Client: What are the target and the starting design?

Consultant: The target is a nucleotidyltransferase from Blastocatellia, possibly just one domain of it: MEKTLRVLNRMVKDGVIERYAIGGAVAAIFYVEPINTNDLDIFFHVQDPSAGLDILAPLYEYLGYLGYKGQGEAIDIEGWPVQFLPVFNPLLEEAVEQAKEVRFQRTKTNVMQAEHLVAIMLRQA

The starting design is a 67-residue minibinder: HPFTKEDKKALKTIKKKTKELRKLQDEALEGMEDDDDGGVSYEEVFEAYQEARNAVKAFKKARKAAQ

This is the structural model for those sequences.
Amino acid sequence: MEKTLRVLNRMVKDGVIERYAIGGAVAAIFYVEPINTNDLDIFFHVQDPSAGLDILAPLYEYLGYLGYKGQGEAIDIEGWPVQFLPVFNPLLEEAVEQAKEVRFQRTKTNVMQAEHLVAIMLRQA
Amino acid sequence: HPFTKEDKKALKTIKKKTKELRKLQDEALEGMEDDDDGGVSYEEVFEAYQEARNAVKAFKKARKAAQ
Repeated sequence: MEKTLRVLNRMVKDGVIERYAIGGAVAAIFYVEPINTNDLDIFFHVQDPSAGLDILAPLYEYLGYLGYKGQGEAIDIEGWPVQFLPVFNPLLEEAVEQAKEVRFQRTKTNVMQAEHLVAIMLRQA
Repeated sequence: HPFTKEDKKALKTIKKKTKELRKLQDEALEGMEDDDDGGVSYEEVFEAYQEARNAVKAFKKARKAAQ
């Protein structure tokens, strides 16, 4: 988990993404989780979304340069299947912005609160 | 698109289960810094998450049946 979070934080530092939060089942159980039970859902936005018709392509190019290869819905990053989910509505924007900053071992990350996890479930088709 | 009585009841259940999940998450986060064998377990948090998820599923099923 910590190595995976370091890669995500490097993506923020290098400007590939502006901000992210952990969502889904992993966010719910983050503080108590035994490792690697579910896909790691990463909700993110970029500083200039108007520049790309394909927001995911720059992420996969960057990760490919680092040696991580993926197809379709998830990419394996340091032992975790990671799914990148672009923020495209006000609920997701709020969820990422209000996510709680926490420390896992020596690495900082952002974790969605329960209210947003449930609200996102309600919005899914 | 108006909510039925069953919809309103299901939404109240969702709200209750979400508050329970949030409370357990907050307690689990505090316990990460404390040594507490009586703290929140994985099973408690995961069950609360599943209960919230199941309440959402029940609401969506009721909405779909009403349409």

All structures and outcomes here are computed, not measured. The binder's first helix runs past target Ala114, Glu115 and Tyr31. Its second covers a largely hydrophobic stretch including target Ala28, Ile29, Val32, Met121 and Leu122.

Client: What does A52P+K60Y do? Binder Ala52 grazes target Val118, while Lys60 lies against Leu122 and hydrogen-bonds to the backbone of Met121 and Gln124.

Consultant: It is predicted to weaken binding greatly, leaving no reliable pose. Proline probably disrupts the second helix, and tyrosine may not reproduce lysine's backbone bonds.

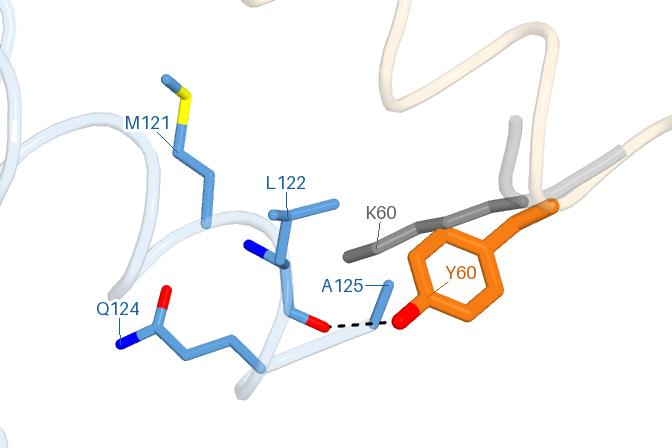
K60Y near target Met121, Leu122 and Gln124, with the old side chain gray, the new one orange and target residues blue. These views use one predicted model apiece and draw its polar contacts as dashes; only those that persist from model to model count as bonds in the text.

Client: And I14V+A28E+Y42L+F59L? Binder Ile14 and Phe59 touch target Leu122, Ala28 touches Tyr31, and Tyr42 meets Ile29, Val32 and Glu33.

Consultant: This mutant is computed to be highly unfavorable, with no dependable placement. Smaller side chains may loosen the packing, and glutamate adds charge beside an aromatic ring.

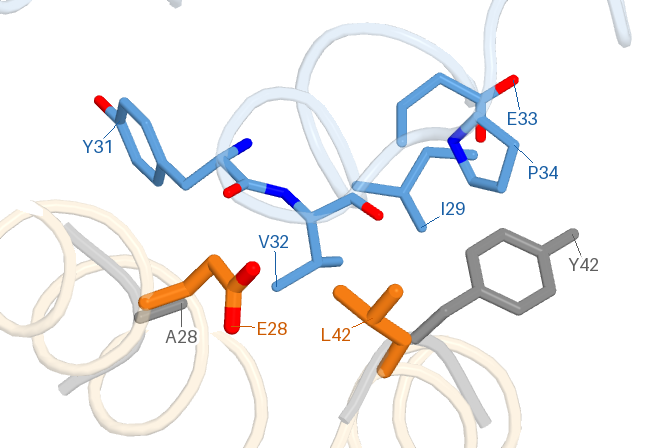
Y42L and A28E near target Ile29, Tyr31, Val32 and Glu33.

Client: What about R22M+F46Q? Binder Arg22 forms a salt bridge with target Glu115, hydrogen-bonds to Gln113 and touches Ala114. Phe46 rests on target Ile29.

Consultant: It is predicted to bind far worse, and its position becomes uncertain. It removes a charge pair and makes a hydrophobic contact polar; either could matter.

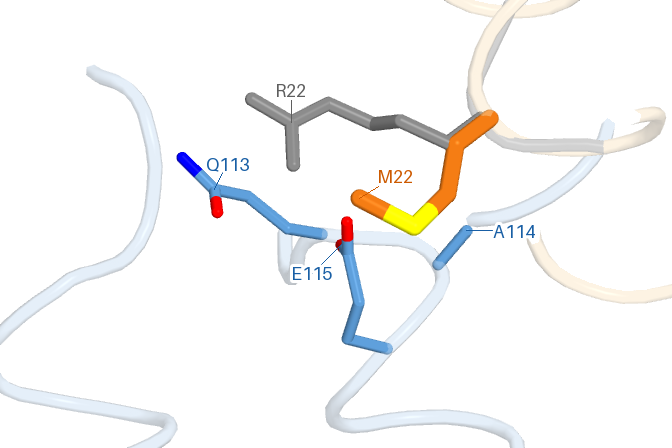
R22M near target Gln113, Ala114 and Glu115.

Client: How does G39E+V45L fare? Binder Gly39 is in a loop without steady target contact, and Val45 touches target Ile29 and Val32.

Consultant: The pair is predicted to strengthen binding and becomes the best design so far. Leu45 keeps those contacts and reaches target Ala28, while Glu39 stays uninvolved. Better hydrophobic filling is plausible, though neither change appears alone. Elsewhere, binder Thr18 gains target Ala114, Gln25 loses its backbone bonds to Ala27 and Ala114, and Arg22 packs less against Glu115.

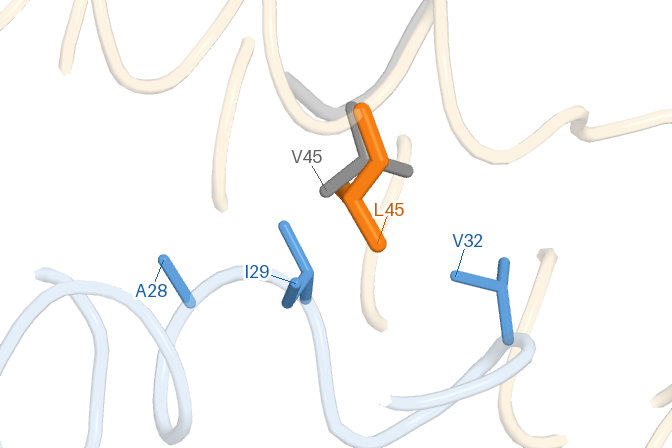
V45L near target Ala28, Ile29 and Val32.

Client: From there, what of R22A+F59Y? Binder Arg22 still pairs with target Glu115 and touches Ala114, and Phe59 sits on Leu122.

Consultant: Predicted binding is about the same, so neither is kept. Ala22 only brushes its target neighbors, while Tyr59 still covers Leu122. The salt bridge seems dispensable here, unless tyrosine compensates.

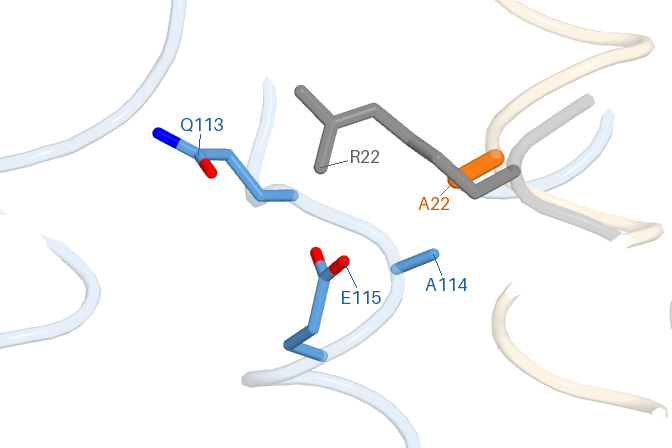
R22A near target Gln113, Ala114 and Glu115.

Client: And L29F+F59I? Binder Leu29 contacts target Tyr31 and Lys100, and Phe59 contacts Leu122.

Consultant: That is computed to be very unfavorable, without a trustworthy pose. Phenylalanine may fit poorly at 29, or branched isoleucine may fail to replace the ring at 59.

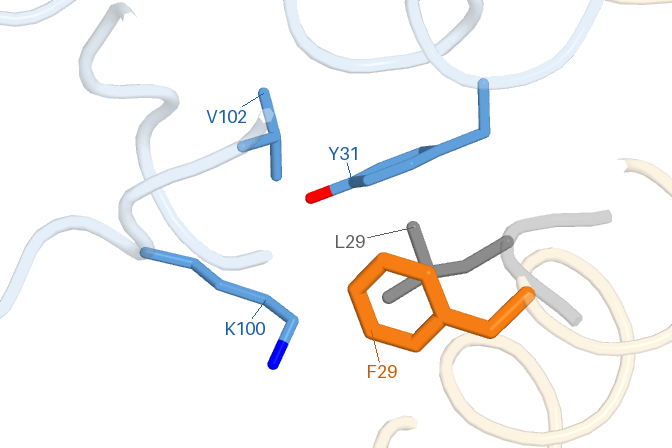
L29F near target Tyr31, Lys100 and Val102.

Client: What about L29H+Y49W? Binder Leu29 has those same neighbors, and Tyr49 lies on target Ala25 and Ala28.

Consultant: This mutant is predicted to bind better and is now the best design so far. His29 keeps both contacts, adds target Val102 and hydrogen-bonds to Lys100. Trp49 extends to target Leu117 and Met121. A polar ring beside lysine and a broader ring over hydrophobic surface could both help. Meanwhile, binder Tyr42 loses target Ile29, and Leu45 loses Ala28.

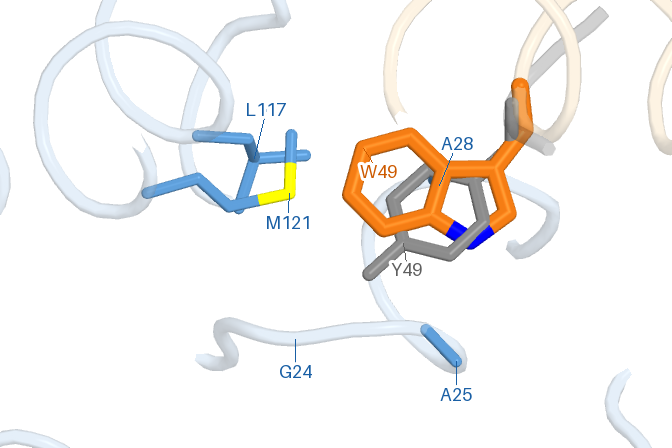
Y49W near target Ala25, Ala28, Leu117 and Met121.

Client: How about T18E+R22V+H29F+L45K? Binder Thr18 touches target Ala114, Glu115 and Val118; Arg22 bonds to Gln113 and Glu115; His29 bonds to Lys100; Leu45 covers Ile29 and Val32.

Consultant: Binding is predicted to weaken sharply, and no clear pose emerges. Possible causes include glutamate beside target Glu115, lysine on a hydrophobic patch and the loss of polar bonds.

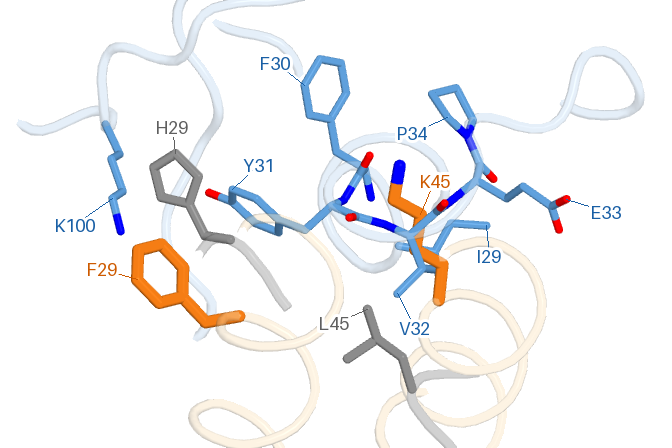
H29F and L45K near target Ile29, Tyr31, Val32 and Lys100.

Client: What does R22E+V56L do? Binder Arg22 pairs with target Glu115, and Val56 nestles against Met121 and Leu122.

Consultant: It is predicted to bind much worse, with no settled position. Since alanine is tolerated at 22, repulsion from target Glu115 or crowding by Leu56 seems likelier than the missing salt bridge alone.

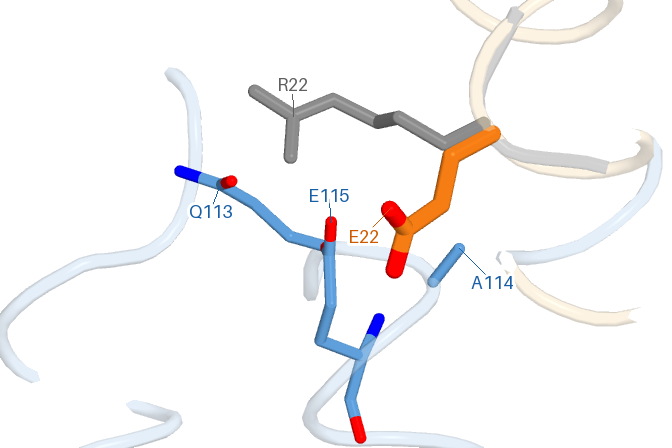
R22E near target Gln113, Ala114 and Glu115.

Client: And L21T+F59A? Binder Leu21 touches target Ala114, and Phe59 touches Leu122.

Consultant: The result is computed to be strongly unfavorable, with the placement unresolved. Both changes remove hydrophobic bulk, perhaps from the binder's own core as well as the interface.

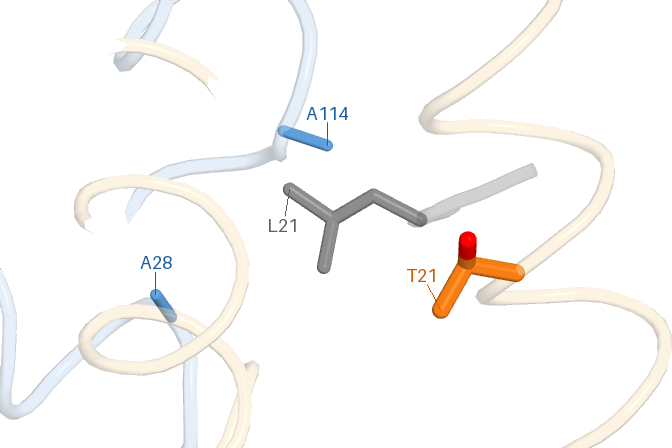
L21T near target Ala28 and Ala114.

Client: What about F46I+W49V? Binder Phe46 rests on target Ile29, and Trp49 spans Ala25, Ala28, Leu117 and Met121.

Consultant: This is predicted to weaken binding severely, and no convincing pose remains. Valine probably cannot span tryptophan's patch, though losing the ring at 46 may contribute.

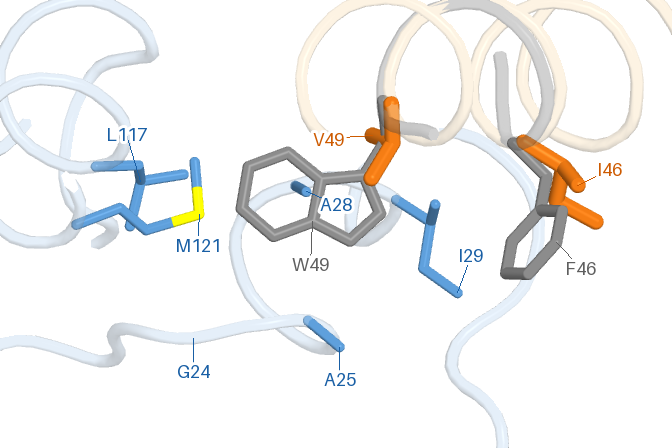
W49V and F46I near target Ala25, Ala28, Ile29, Leu117 and Met121.

Client: How does I14L+Y42F+F59Y+K60D fare? Binder Ile14, Phe59 and Lys60 surround target Leu122, Lys60 bonds to the nearby backbone, and Tyr42 touches Val32 and Ile35.

Consultant: It is predicted to bind far worse, with an unreliable pose. Tyr59 is tolerated in another mutant and two changes are conservative, so suspicion falls on Asp60, which cannot donate hydrogen bonds to backbone carbonyls.

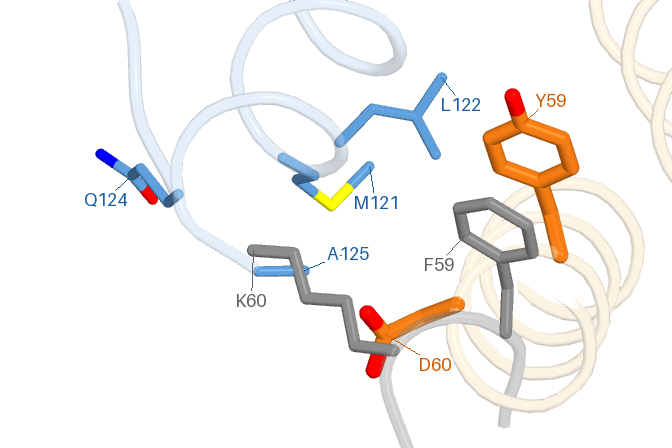
K60D and F59Y near target Met121, Leu122 and Gln124.

Client: And A28L+V56W? Binder Ala28 meets target Tyr31, and Val56 meets Met121 and Leu122.

Consultant: The pair is computed to be markedly unfavorable, giving no credible arrangement. Both add bulk where small residues already reach the target, so crowding is plausible.

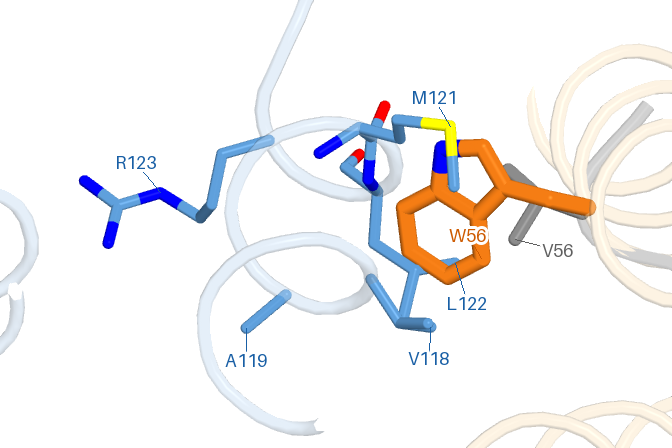
V56W near target Val118, Met121 and Leu122.

Client: What of I14F+R53A? Binder Ile14 touches target Leu122, and Arg53 lies along Met121.

Consultant: Binding is predicted to weaken greatly, with the binder's position in doubt. Phenylalanine may be too large at 14, or alanine too short to cover target Met121.

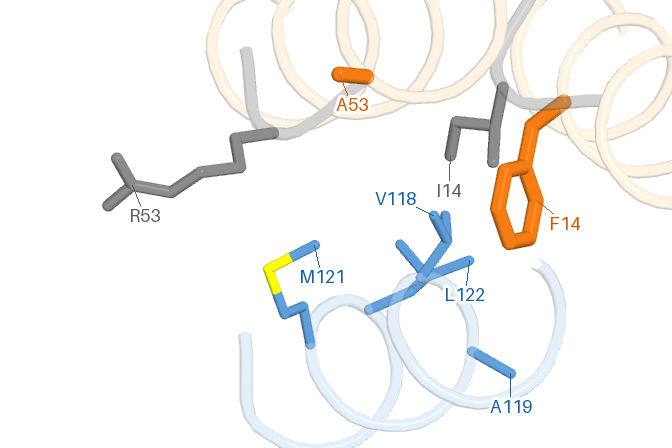
I14F and R53A near target Val118, Met121 and Leu122.

Client: What about H1Q+D35E+R53Q+K64R? Of these binder residues, only Arg53 steadily touches the target, at Met121.

Consultant: This mutant is predicted to bind better and becomes the best design so far. Gln53 keeps that contact, the other new residues make no steady ones, and binder Tyr42 regains target Ile29. The contacts do not clearly explain the gain.

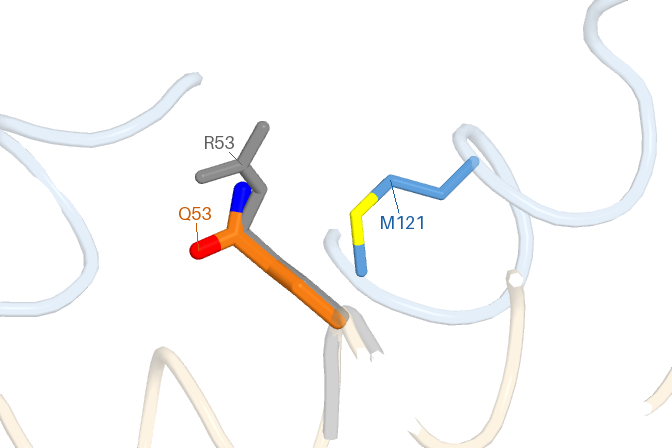
R53Q near target Met121.

Client: And V40L+Y42L+W49V+Q53W? Binder Val40 skims target Val32; Tyr42 covers Ile29, Val32 and Ile35; Trp49 reaches from Ala25 to Met121; Gln53 also touches Met121.

Consultant: It is computed to be highly unfavorable, lacking a dependable pose. Leu42 and Val49 each recur from other poorly scoring mutants, suggesting that the rings matter, though neither change is isolated.

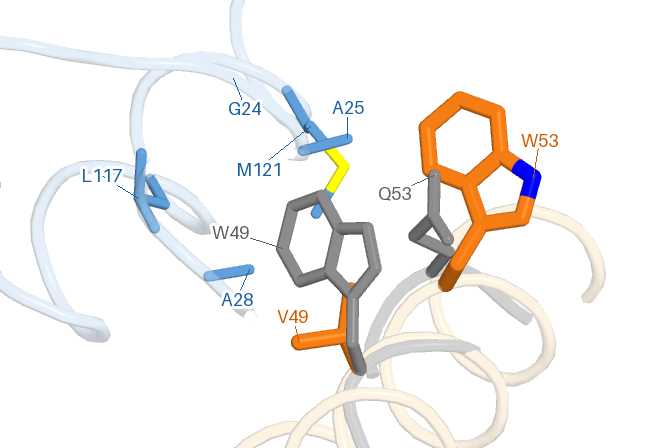
W49V and Q53W near target Ala25, Ala28, Leu117 and Met121.

Client: What does D36E+A52V do? Binder Asp36 has no steady target contact, and Ala52 grazes target Val118.

Consultant: It is computed to be roughly neutral and is not kept. Glu36 stays uninvolved, and Val52 only brushes target Val118 and Met121, suggesting peripheral positions. Binder Ile14, Arg22 and Phe46 lose their packing on target Leu122, Ala114 and Ile29, respectively.

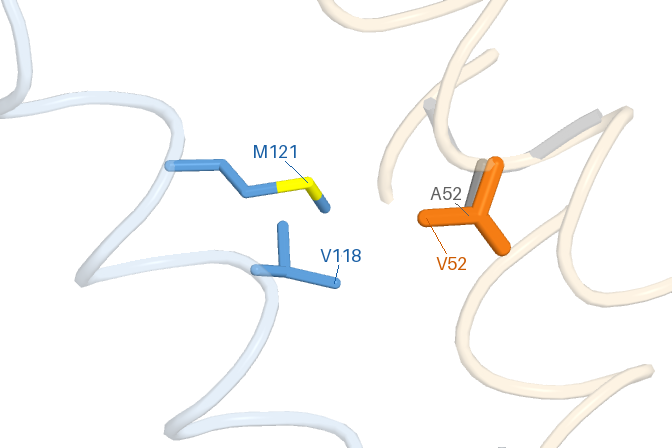
A52V near target Val118 and Met121.

Client: Which design is best overall?

Consultant: The one carrying H1Q+L29H+D35E+G39E+V45L+Y49W+R53Q+K64R is predicted to bind far better than the start, with a confidently modelled interface. Its sequence is: QPFTKEDKKALKTIKKKTKELRKLQDEAHEGMEDEDDGEVSYEELFEAWQEAQNAVKAFKKARRAAQ

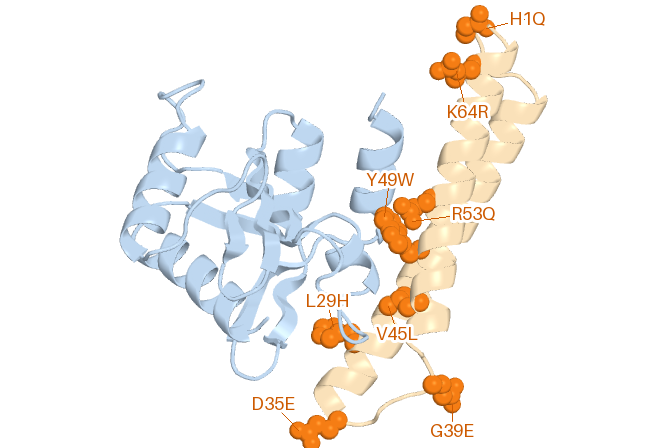
The final complex, with the target pale blue, the binder pale orange and side chains that differ from the start as orange spheres.

Client: So what does this target want from a binder?

Consultant: The predictions favor broad hydrophobic coverage, though changes always come in groups, so individual preferences are inferred. Binder Trp49 spans target Ala25, Ala28, Leu117 and Met121. Leu45 and the rings at 42 and 46 cover the patch around target Ile29 and Val32. Ile14, Val56 and phenylalanine or tyrosine at 59 enclose target Leu122, while Thr18 and Leu21 meet Ala114, and glutamine or arginine at 53 lies along Met121.

Around that core, they favor polar partners: binder His29 and Asp26 for target Lys100, Gln25 for the backbone of Ala28, and Lys60 for the backbone of Met121 and Gln124. Binder Arg22 complements target Glu115 but appears replaceable by alanine.

They disfavor shrinking the binder's aromatic residues, enlarging Ala28 or Val56, and placing phenylalanine at 29, lysine at 45, proline in the second helix, or acids at 18, 22 or 60.